Scientist: Which part of the target, a RidA family protein, does this nanobody cover?

Target: MKFVQTEKAPSAIGPYSQAAVVNGMVYTSGQIALTPQGSDELLREDVGVQAVRVLENLKAVLEEAGSSMENVVKTTIFLADMDSFGTVNEVYEKAFGDHKPARSTVAVKTLPKNALVEIDAVALLNDYSY

Starting nanobody: QVQLVESGGGSVQAGGSLRLSCAASGSTSIIAVLGWFRQAPGKEREGVAALIWGYELTYYANSVKGRFTVSLDNAKNTVYLQMNSLKPEDTALYYCAAREDFIGKLLREKTYDYWGQGTQVTVSA

A model of the two together, with the target as the first chain:
């Protein structure tokens, strides 16, 4: 089992890793809209900006793990408010292009640091997608 | 590196429309955000609208919401600012600007690295 760390995504702020790699699979932690430097300034922006940052953070972690957005099998989207679904869905579509991984989307009572969106992913390593 | 050229400015009566263009050239793959800014005589330059390039997500100042629309033509590396229902208060020199990341406020001029020359918009009462 390998644990992933990159400075191109926010460092873990608690007892977790950015991702774990086991049996050819990548399991990411949930991402909120922190910057790679750890700033929370984007958490006061609307859900569209937050979703962009979240997906960029996931992309960086997946690439460090030896995976890619195109090798994502499953995503889970956590929303502070289901009214944000349309905006997050449009950003998400641009991030994945023609790739359509399995997905769950739920609204929750609160997210860490009062974020508006959090996303995690499960992916294959690139060499398994051949 | 990135060069930005605005066009489409001119004079129009209140209630009219204009479309500004911002043509990007050079290392355009590094552009993350394109913003529109304006400066009226005797006033500070202010953010008007922004577009996150790869996501085509758009932002507007409250004073222009519902009247102005930003759009992207990827084939021409050109971003447009469609300005409808123009008011005399919209009279200004309009600039496009670009930056390499989307960290920080999207309508804050200090976050932009590349600037065009500006195009004048004049709205008559």
């Amino acid at each position: 089992m390998k644990f992933v760390q990159t400075e191109k995504a926010p460092s873990a702020i608690g007892p977790y890793s950015q991702a774990a790699v086991v049996n050819g699979m990548v399991y990411t932690s949930g991402q909120i809209a922190l910057t790679p430097q750890g700033s929370d300034e984007l958490l006061r922006e609307d859900v569209g900006v937050q979703a962009v940052r979240v997906l960029e953070n996931l992309k960086a972690v997946l690439e460090e793990a030896g995976s890619s957005m195109e090798n994502v099998v499953k995503t889970t989207i956590f929303l502070a408010d289901m009214d944000s679904f349309g905006t997050v869905n449009e950003v998400y579509e641009k991030a994945f292009g023609d790739h359509k991984p399995a997905r769950s989307t739920v609204a929750v009572k609160t997210l860490p640091k009062n974020a508006l969106v959090e996303i995690d992913a499960v992916a294959l390593l690139n060499d398994y997608s051949y | 590196q990135v060069q930005l050229v605005e066009s489409g400015g001119g004079s129009v009566q209140a209630g009219g429309s204009l479309r500004l263009s911002c043509a990007a050239s050079g290392s355009t793959s590094i552009i993350a955000v394109l913003g529109w800014f304006r400066q009226a005589p005797g006033k500070e330059r202010e953010g008007v609208a922004a577009l996150i390039w790869g996501y085509e997500l758009t932002y507007y100042a409250n004073s222009v919401k519902g009247r102005f629309t930003v759009s992207l033509d990827n084939a021409k590396n050109t971003v447009y600012l469609q300005m409808n229902s123009l008011k005399p208060e919209d009279t200004a020199l309009y600039y496009c600007a670009a930056r390499e990341d989307f960290i920080g406020k999207l309508l804050r001029e200090k976050t932009y690295d590349y600037w065009g020359q500006g195009t004048q918009v004049t709205v008559s009462a």

Colleague: A helical surface and neighbouring loops, reached by CDR2 and CDR3. It combines the target's hydrophobic V49, V52 and V91 with charged residues such as E41, E45, R53 and K94. Numbering runs sequentially along each chain, without an antibody scheme. Every structure and outcome here is computed, and none is confirmed by experiment.

Scientist: What does K105R, in the binder's CDR3, do to binding?

Colleague: It enhances predicted binding, so it stays. Arginine keeps lysine's salt bridge to target E45 and adds packing and a backbone hydrogen bond with E41. Its broad charged group probably suits this acidic patch, despite target R44 nearby. Binder R108 also pairs with E41, while Y59 loses its hydrogen bond to target D46.

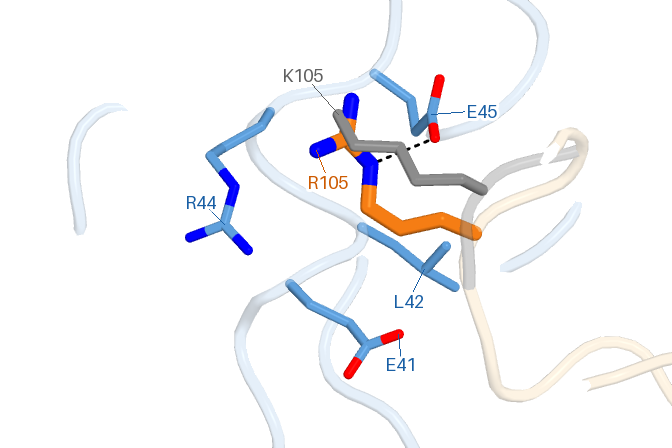
K105R beside target E41, R44 and E45, with the old side chain gray, the new one orange and target residues blue. The close-ups each come from a single predicted structure, whose polar contacts are dashed; some don't hold up in repeat predictions, and the text doesn't count them.

Scientist: How would you characterise the impact of I103L, also in CDR3?

Colleague: The modelled bound state is stabilised, and the mutation is kept. Isoleucine only grazes the target here, whereas leucine packs against its T35 and P36. Branching farther from the backbone may fit that loop better.

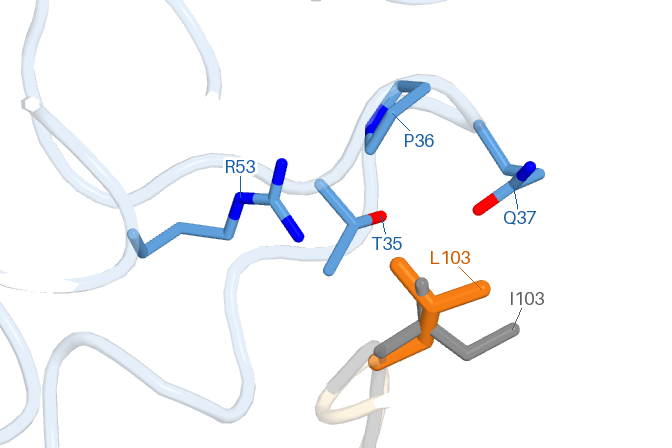
I103L near target T35, P36 and Q37.

Scientist: True or false: next door, F102L strengthens binding.

Colleague: True, predicted binding improves, and we carry it forward. Phenylalanine lies against target V52 and R53, leucine against V52 and E56. A smaller, flexible hydrophobic side chain may settle more easily on the helix.

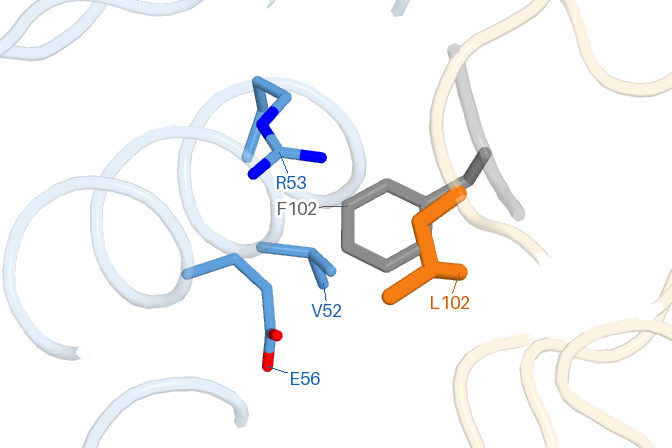
F102L with target V52, R53 and E56.

Scientist: With D101E in CDR3, does it bind less or more avidly than the best design so far?

Colleague: Far less avidly, by prediction, so we keep aspartate. Neither residue makes steady target contact. Binder R105 and R108 lose contacts with target E41, and Y59 its hydrogen bond to E45, suggesting an indirect effect on the loops.

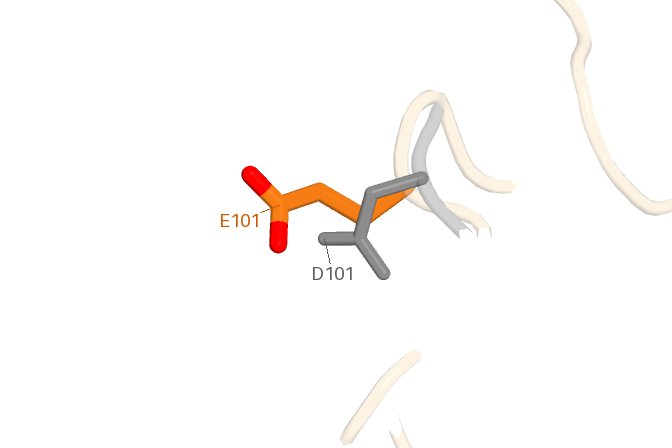
D101E, with no target residue close enough to draw.

Scientist: Would you expect I52Y and Y55M in CDR2, plus R105D, to help engagement?

Colleague: No, they should hinder it severely, and they are dropped. No reliable pose emerges. Beforehand, binder I52 touches target V52, while Y55 rests on target V52, V91 and A95 and hydrogen-bonds to the target's E56. Aspartate at 105 would also face acidic residues, but the blame cannot be divided.

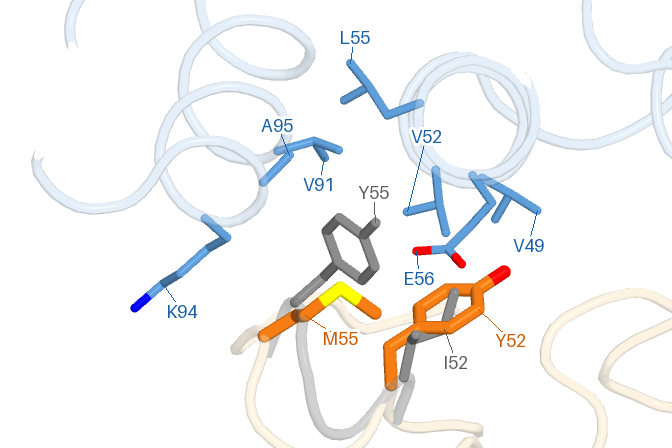
Y55M and I52Y laid onto the earlier pose, near target V49, V52, E56 and V91.

Scientist: Summarise the consequence of combining Y55K, Y59F and G104P.

Colleague: Greatly reduced predicted binding, with no trustworthy pose, so we discard them. Lysine puts charge on a largely hydrophobic patch, phenylalanine lacks the hydroxyl for Y59's bond to target E45, and proline constrains CDR3. Any of these could contribute.

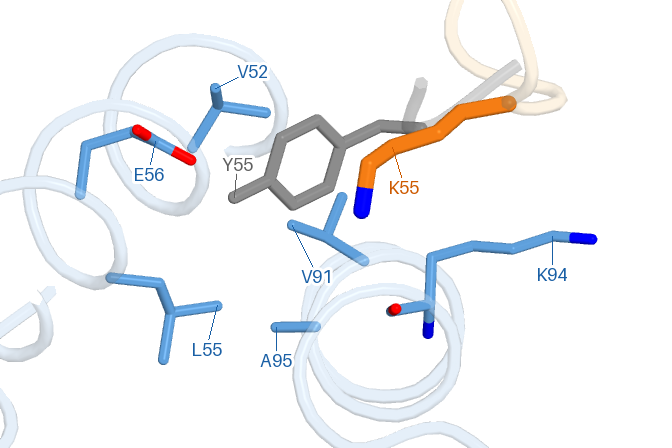
Y55K laid onto the earlier pose, near target V52, E56 and V91.

Scientist: How do Y55I, Y59V and R105I together affect the bound state?

Colleague: It is strongly destabilised in the prediction, and none is kept. The placement is too uncertain to read contacts from. These side chains cannot supply the earlier hydrogen bonds and salt bridge to target E56 and E45, which may matter.

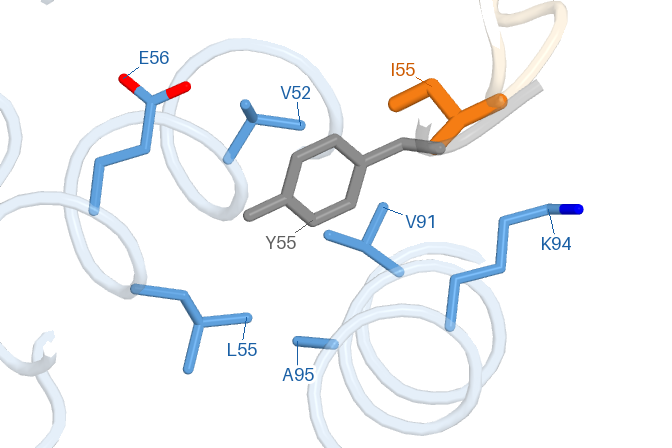
Y55I with target V52, E56 and V91.

Scientist: True or false: G54D and Y59Q in CDR2, with R108N in CDR3, strengthen binding.

Colleague: True, computed binding improves, and all three stay. Position 54 still only brushes target K94. Glutamine keeps the hydrogen bond to target E45 but loses packing on D46, and N108 gives up the salt bridge to E41. Binder Y55 gains packing on K94, yet the contacts don't clearly explain the improvement.

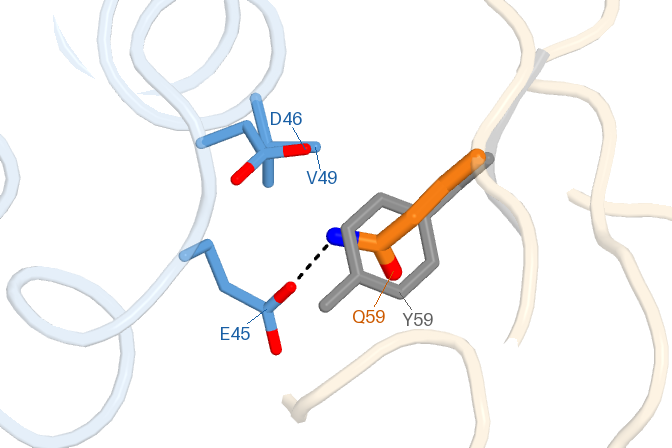
Y59Q beside target E45, D46 and V49.

Scientist: Does adding Q59Y, E100F and T111S make it bind less or more avidly?

Colleague: Less avidly in the prediction, so they are set aside. Tyrosine bonds to target E45 as glutamine does, and CDR3 positions 100 and 111 have no steady target contact before or after. The contacts leave this decline unexplained.

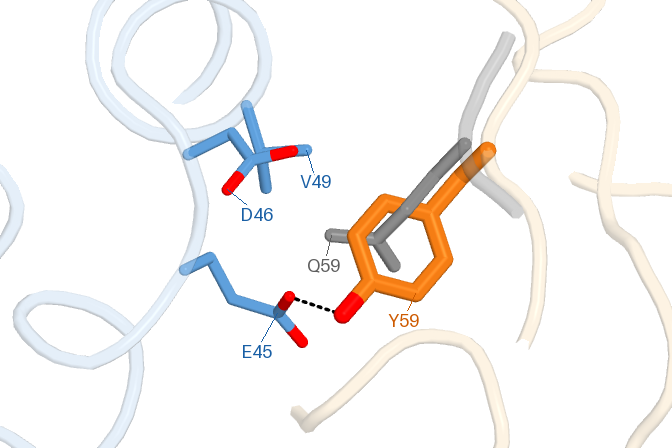
Q59Y beside target E45, D46 and V49.

Scientist: Would you expect R105N alone to help?

Colleague: No, it should hinder engagement greatly, so arginine remains. Asparagine hydrogen-bonds to target E45 but loses the salt bridge and the packing on E41 and E45. This patch seems to favour both reach and positive charge.

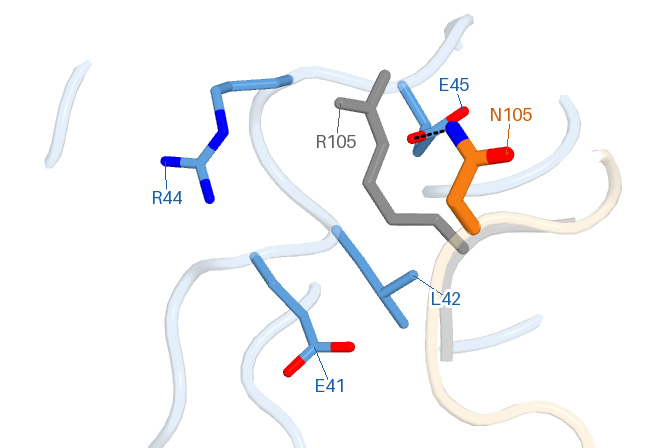
R105N with target E41, R44 and E45.

Scientist: What is the binding consequence of Q59Y, R99V and D101E together?

Colleague: Enhanced predicted binding, and this becomes the best design so far. Y59 now packs on target D46 and V49 and hydrogen-bonds to V49's backbone. E101 forms a salt bridge with target R53, and binder L102 gains packing on L42 and V49. Position 99 in CDR3 still makes no steady contact. D101E fares badly alone in an earlier design, so context seems to matter, and no single mutation earns the credit.

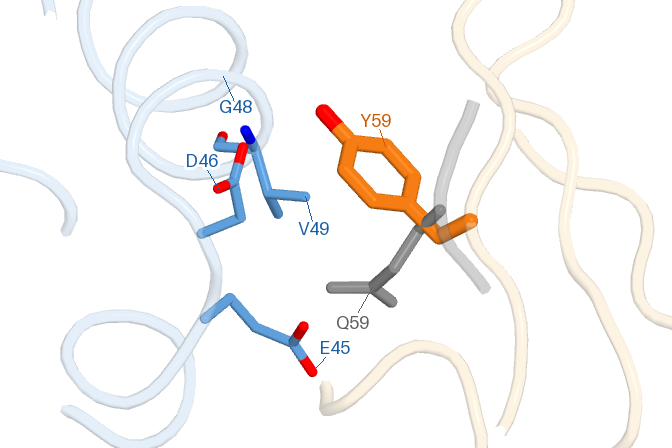
Q59Y near target D46, G48 and V49.

Scientist: How would you characterise the impact of L102V?

Colleague: The modelled complex is destabilised, so leucine stays. Valine keeps the contact with target L42 and the backbone hydrogen bond to R53, but loses V49 and V52. It is probably too short to span them.

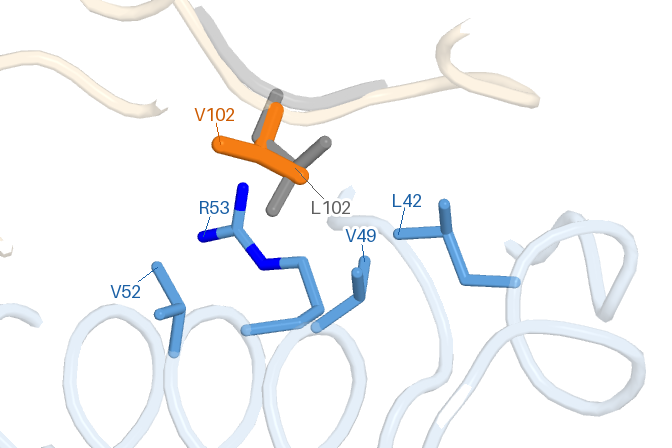
L102V among target L42, V49, V52 and R53.

Scientist: True or false: Y55N strengthens binding.

Colleague: False; predicted binding gets weaker, and tyrosine is retained. Asparagine merely skims target V52, V91 and K94 and loses the hydrogen bond to the target's E56. The binder's own E56 also loses its salt bridge to K94. Polarity apparently cannot replace the ring's coverage.

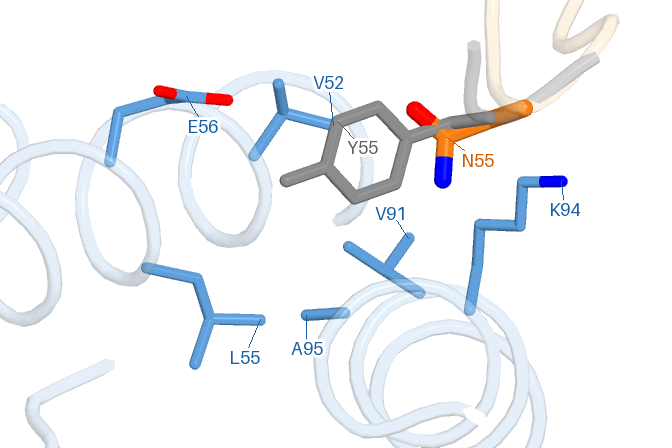
Y55N near target V52, V91 and K94.

Scientist: Does the I52T variant bind less or more avidly?

Colleague: Less avidly, as modelled, so it is dropped. Isoleucine packs against target V49 and V52, whereas the smaller, polar threonine makes no steady contact. Binder Y59 also loses its hold on V49. Those valines likely need a hydrophobic partner.

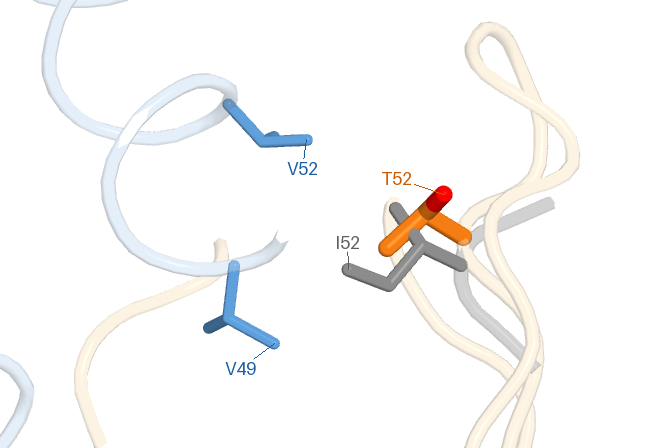
I52T facing target V49 and V52.

Scientist: Would you expect Y55D, Y59E and R105K to help engagement?

Colleague: No, they should hinder it badly, and we leave them out. No dependable pose is found. Both tyrosine rings give way to acids, near the target's acidic E56 and D46. Repulsion and lost packing are plausible causes, though lysine's share cannot be separated.

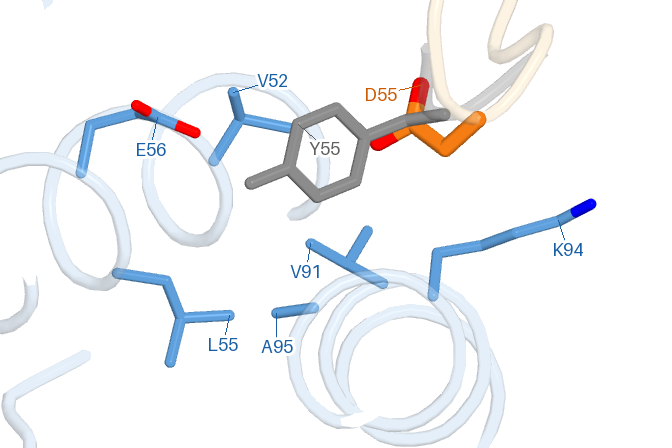
Y55D laid onto the earlier pose, near target V52, E56 and K94.

Scientist: Summarise what I52L does to binding.

Colleague: Predicted binding is essentially unaltered, so isoleucine stays. Leucine keeps contact with target V52 but not V49, and binder L57 comes off target V91. A similarly sized hydrophobic residue seems sufficient.

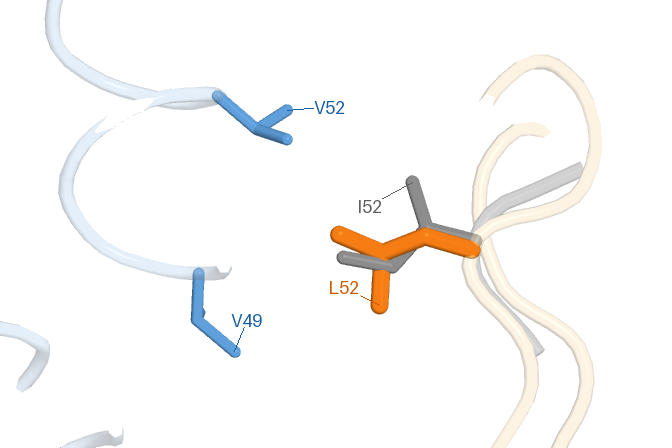
I52L facing target V49 and V52.

Scientist: What is the impact of L102F on the bound state?

Colleague: It is destabilised in the model, so we keep leucine. Phenylalanine retains leucine's contacts and adds packing on target R53, but binder I52, L57 and Y59 lose contacts with target V49 or V91. The larger ring may nudge CDR2 out of place.

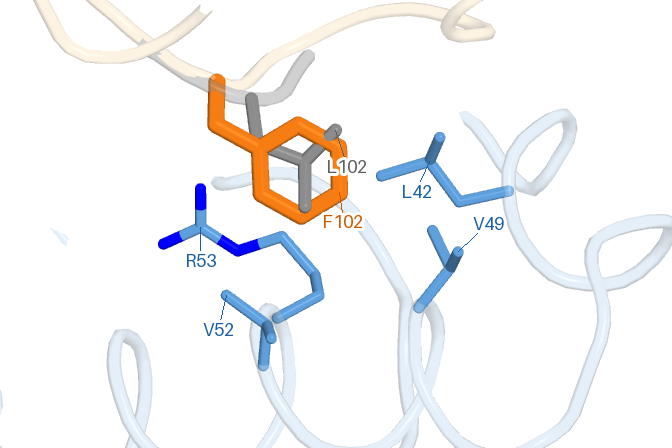
L102F among target L42, V49, V52 and R53.

Scientist: True or false: E56I, in the binder's CDR2, strengthens binding.

Colleague: False; computed binding is essentially unchanged, and glutamate stays. The salt bridge to target K94 gives way to a glancing contact, so that pairing appears dispensable.

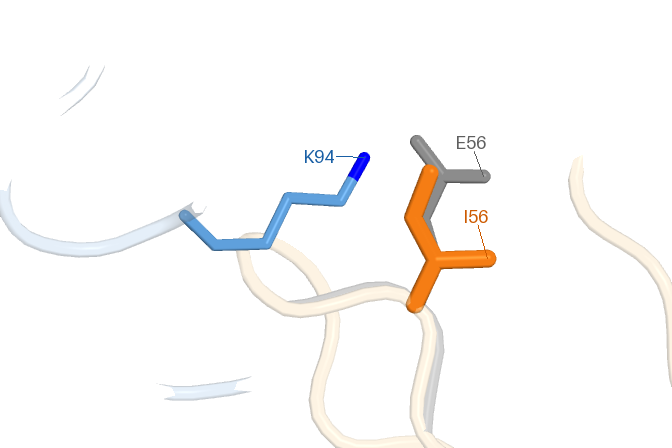
E56I beside target K94.

Scientist: Which design is best overall?

Colleague: The one carrying G54D, R99V, D101E, F102L, I103L, K105R and R108N, with tyrosine restored at 59. Its predicted binding is far better than the starting design's, and its interface is modelled with confidence.

Final nanobody: QVQLVESGGGSVQAGGSLRLSCAASGSTSIIAVLGWFRQAPGKEREGVAALIWDYELTYYANSVKGRFTVSLDNAKNTVYLQMNSLKPEDTALYYCAAVEELLGRLLNEKTYDYWGQGTQVTVSA

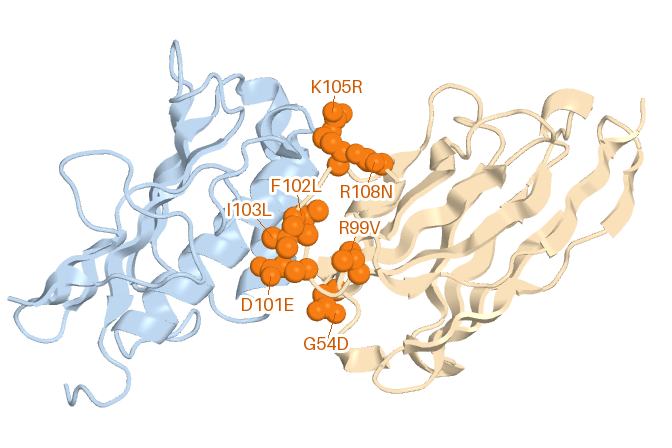
The whole final complex, with the target pale blue, the binder pale orange and side chains that differ from the start as orange spheres.

Scientist: So what does this target want from a binder?

Colleague: The predictions favour well-fitted hydrophobic cover on its helices, edged with polar partners. In CDR2, that means isoleucine or leucine at 52 against target V52, and tyrosine at 55 covering V52, V91 and A95 while bonding to the target's E56. In CDR3, it means leucine at 102 across target L42, V49 and V52, leucine at 103 by T35, and arginine at 105 against E41 and E45. Binder Y59 on target V49 and E101 opposite R53 look useful, but only in context, and the binder's position 56 can do without its charge.

The predictions argue against small polar residues at binder positions 52, 55 and 105, against valine or phenylalanine at 102, and against replacing several of these contact residues at once.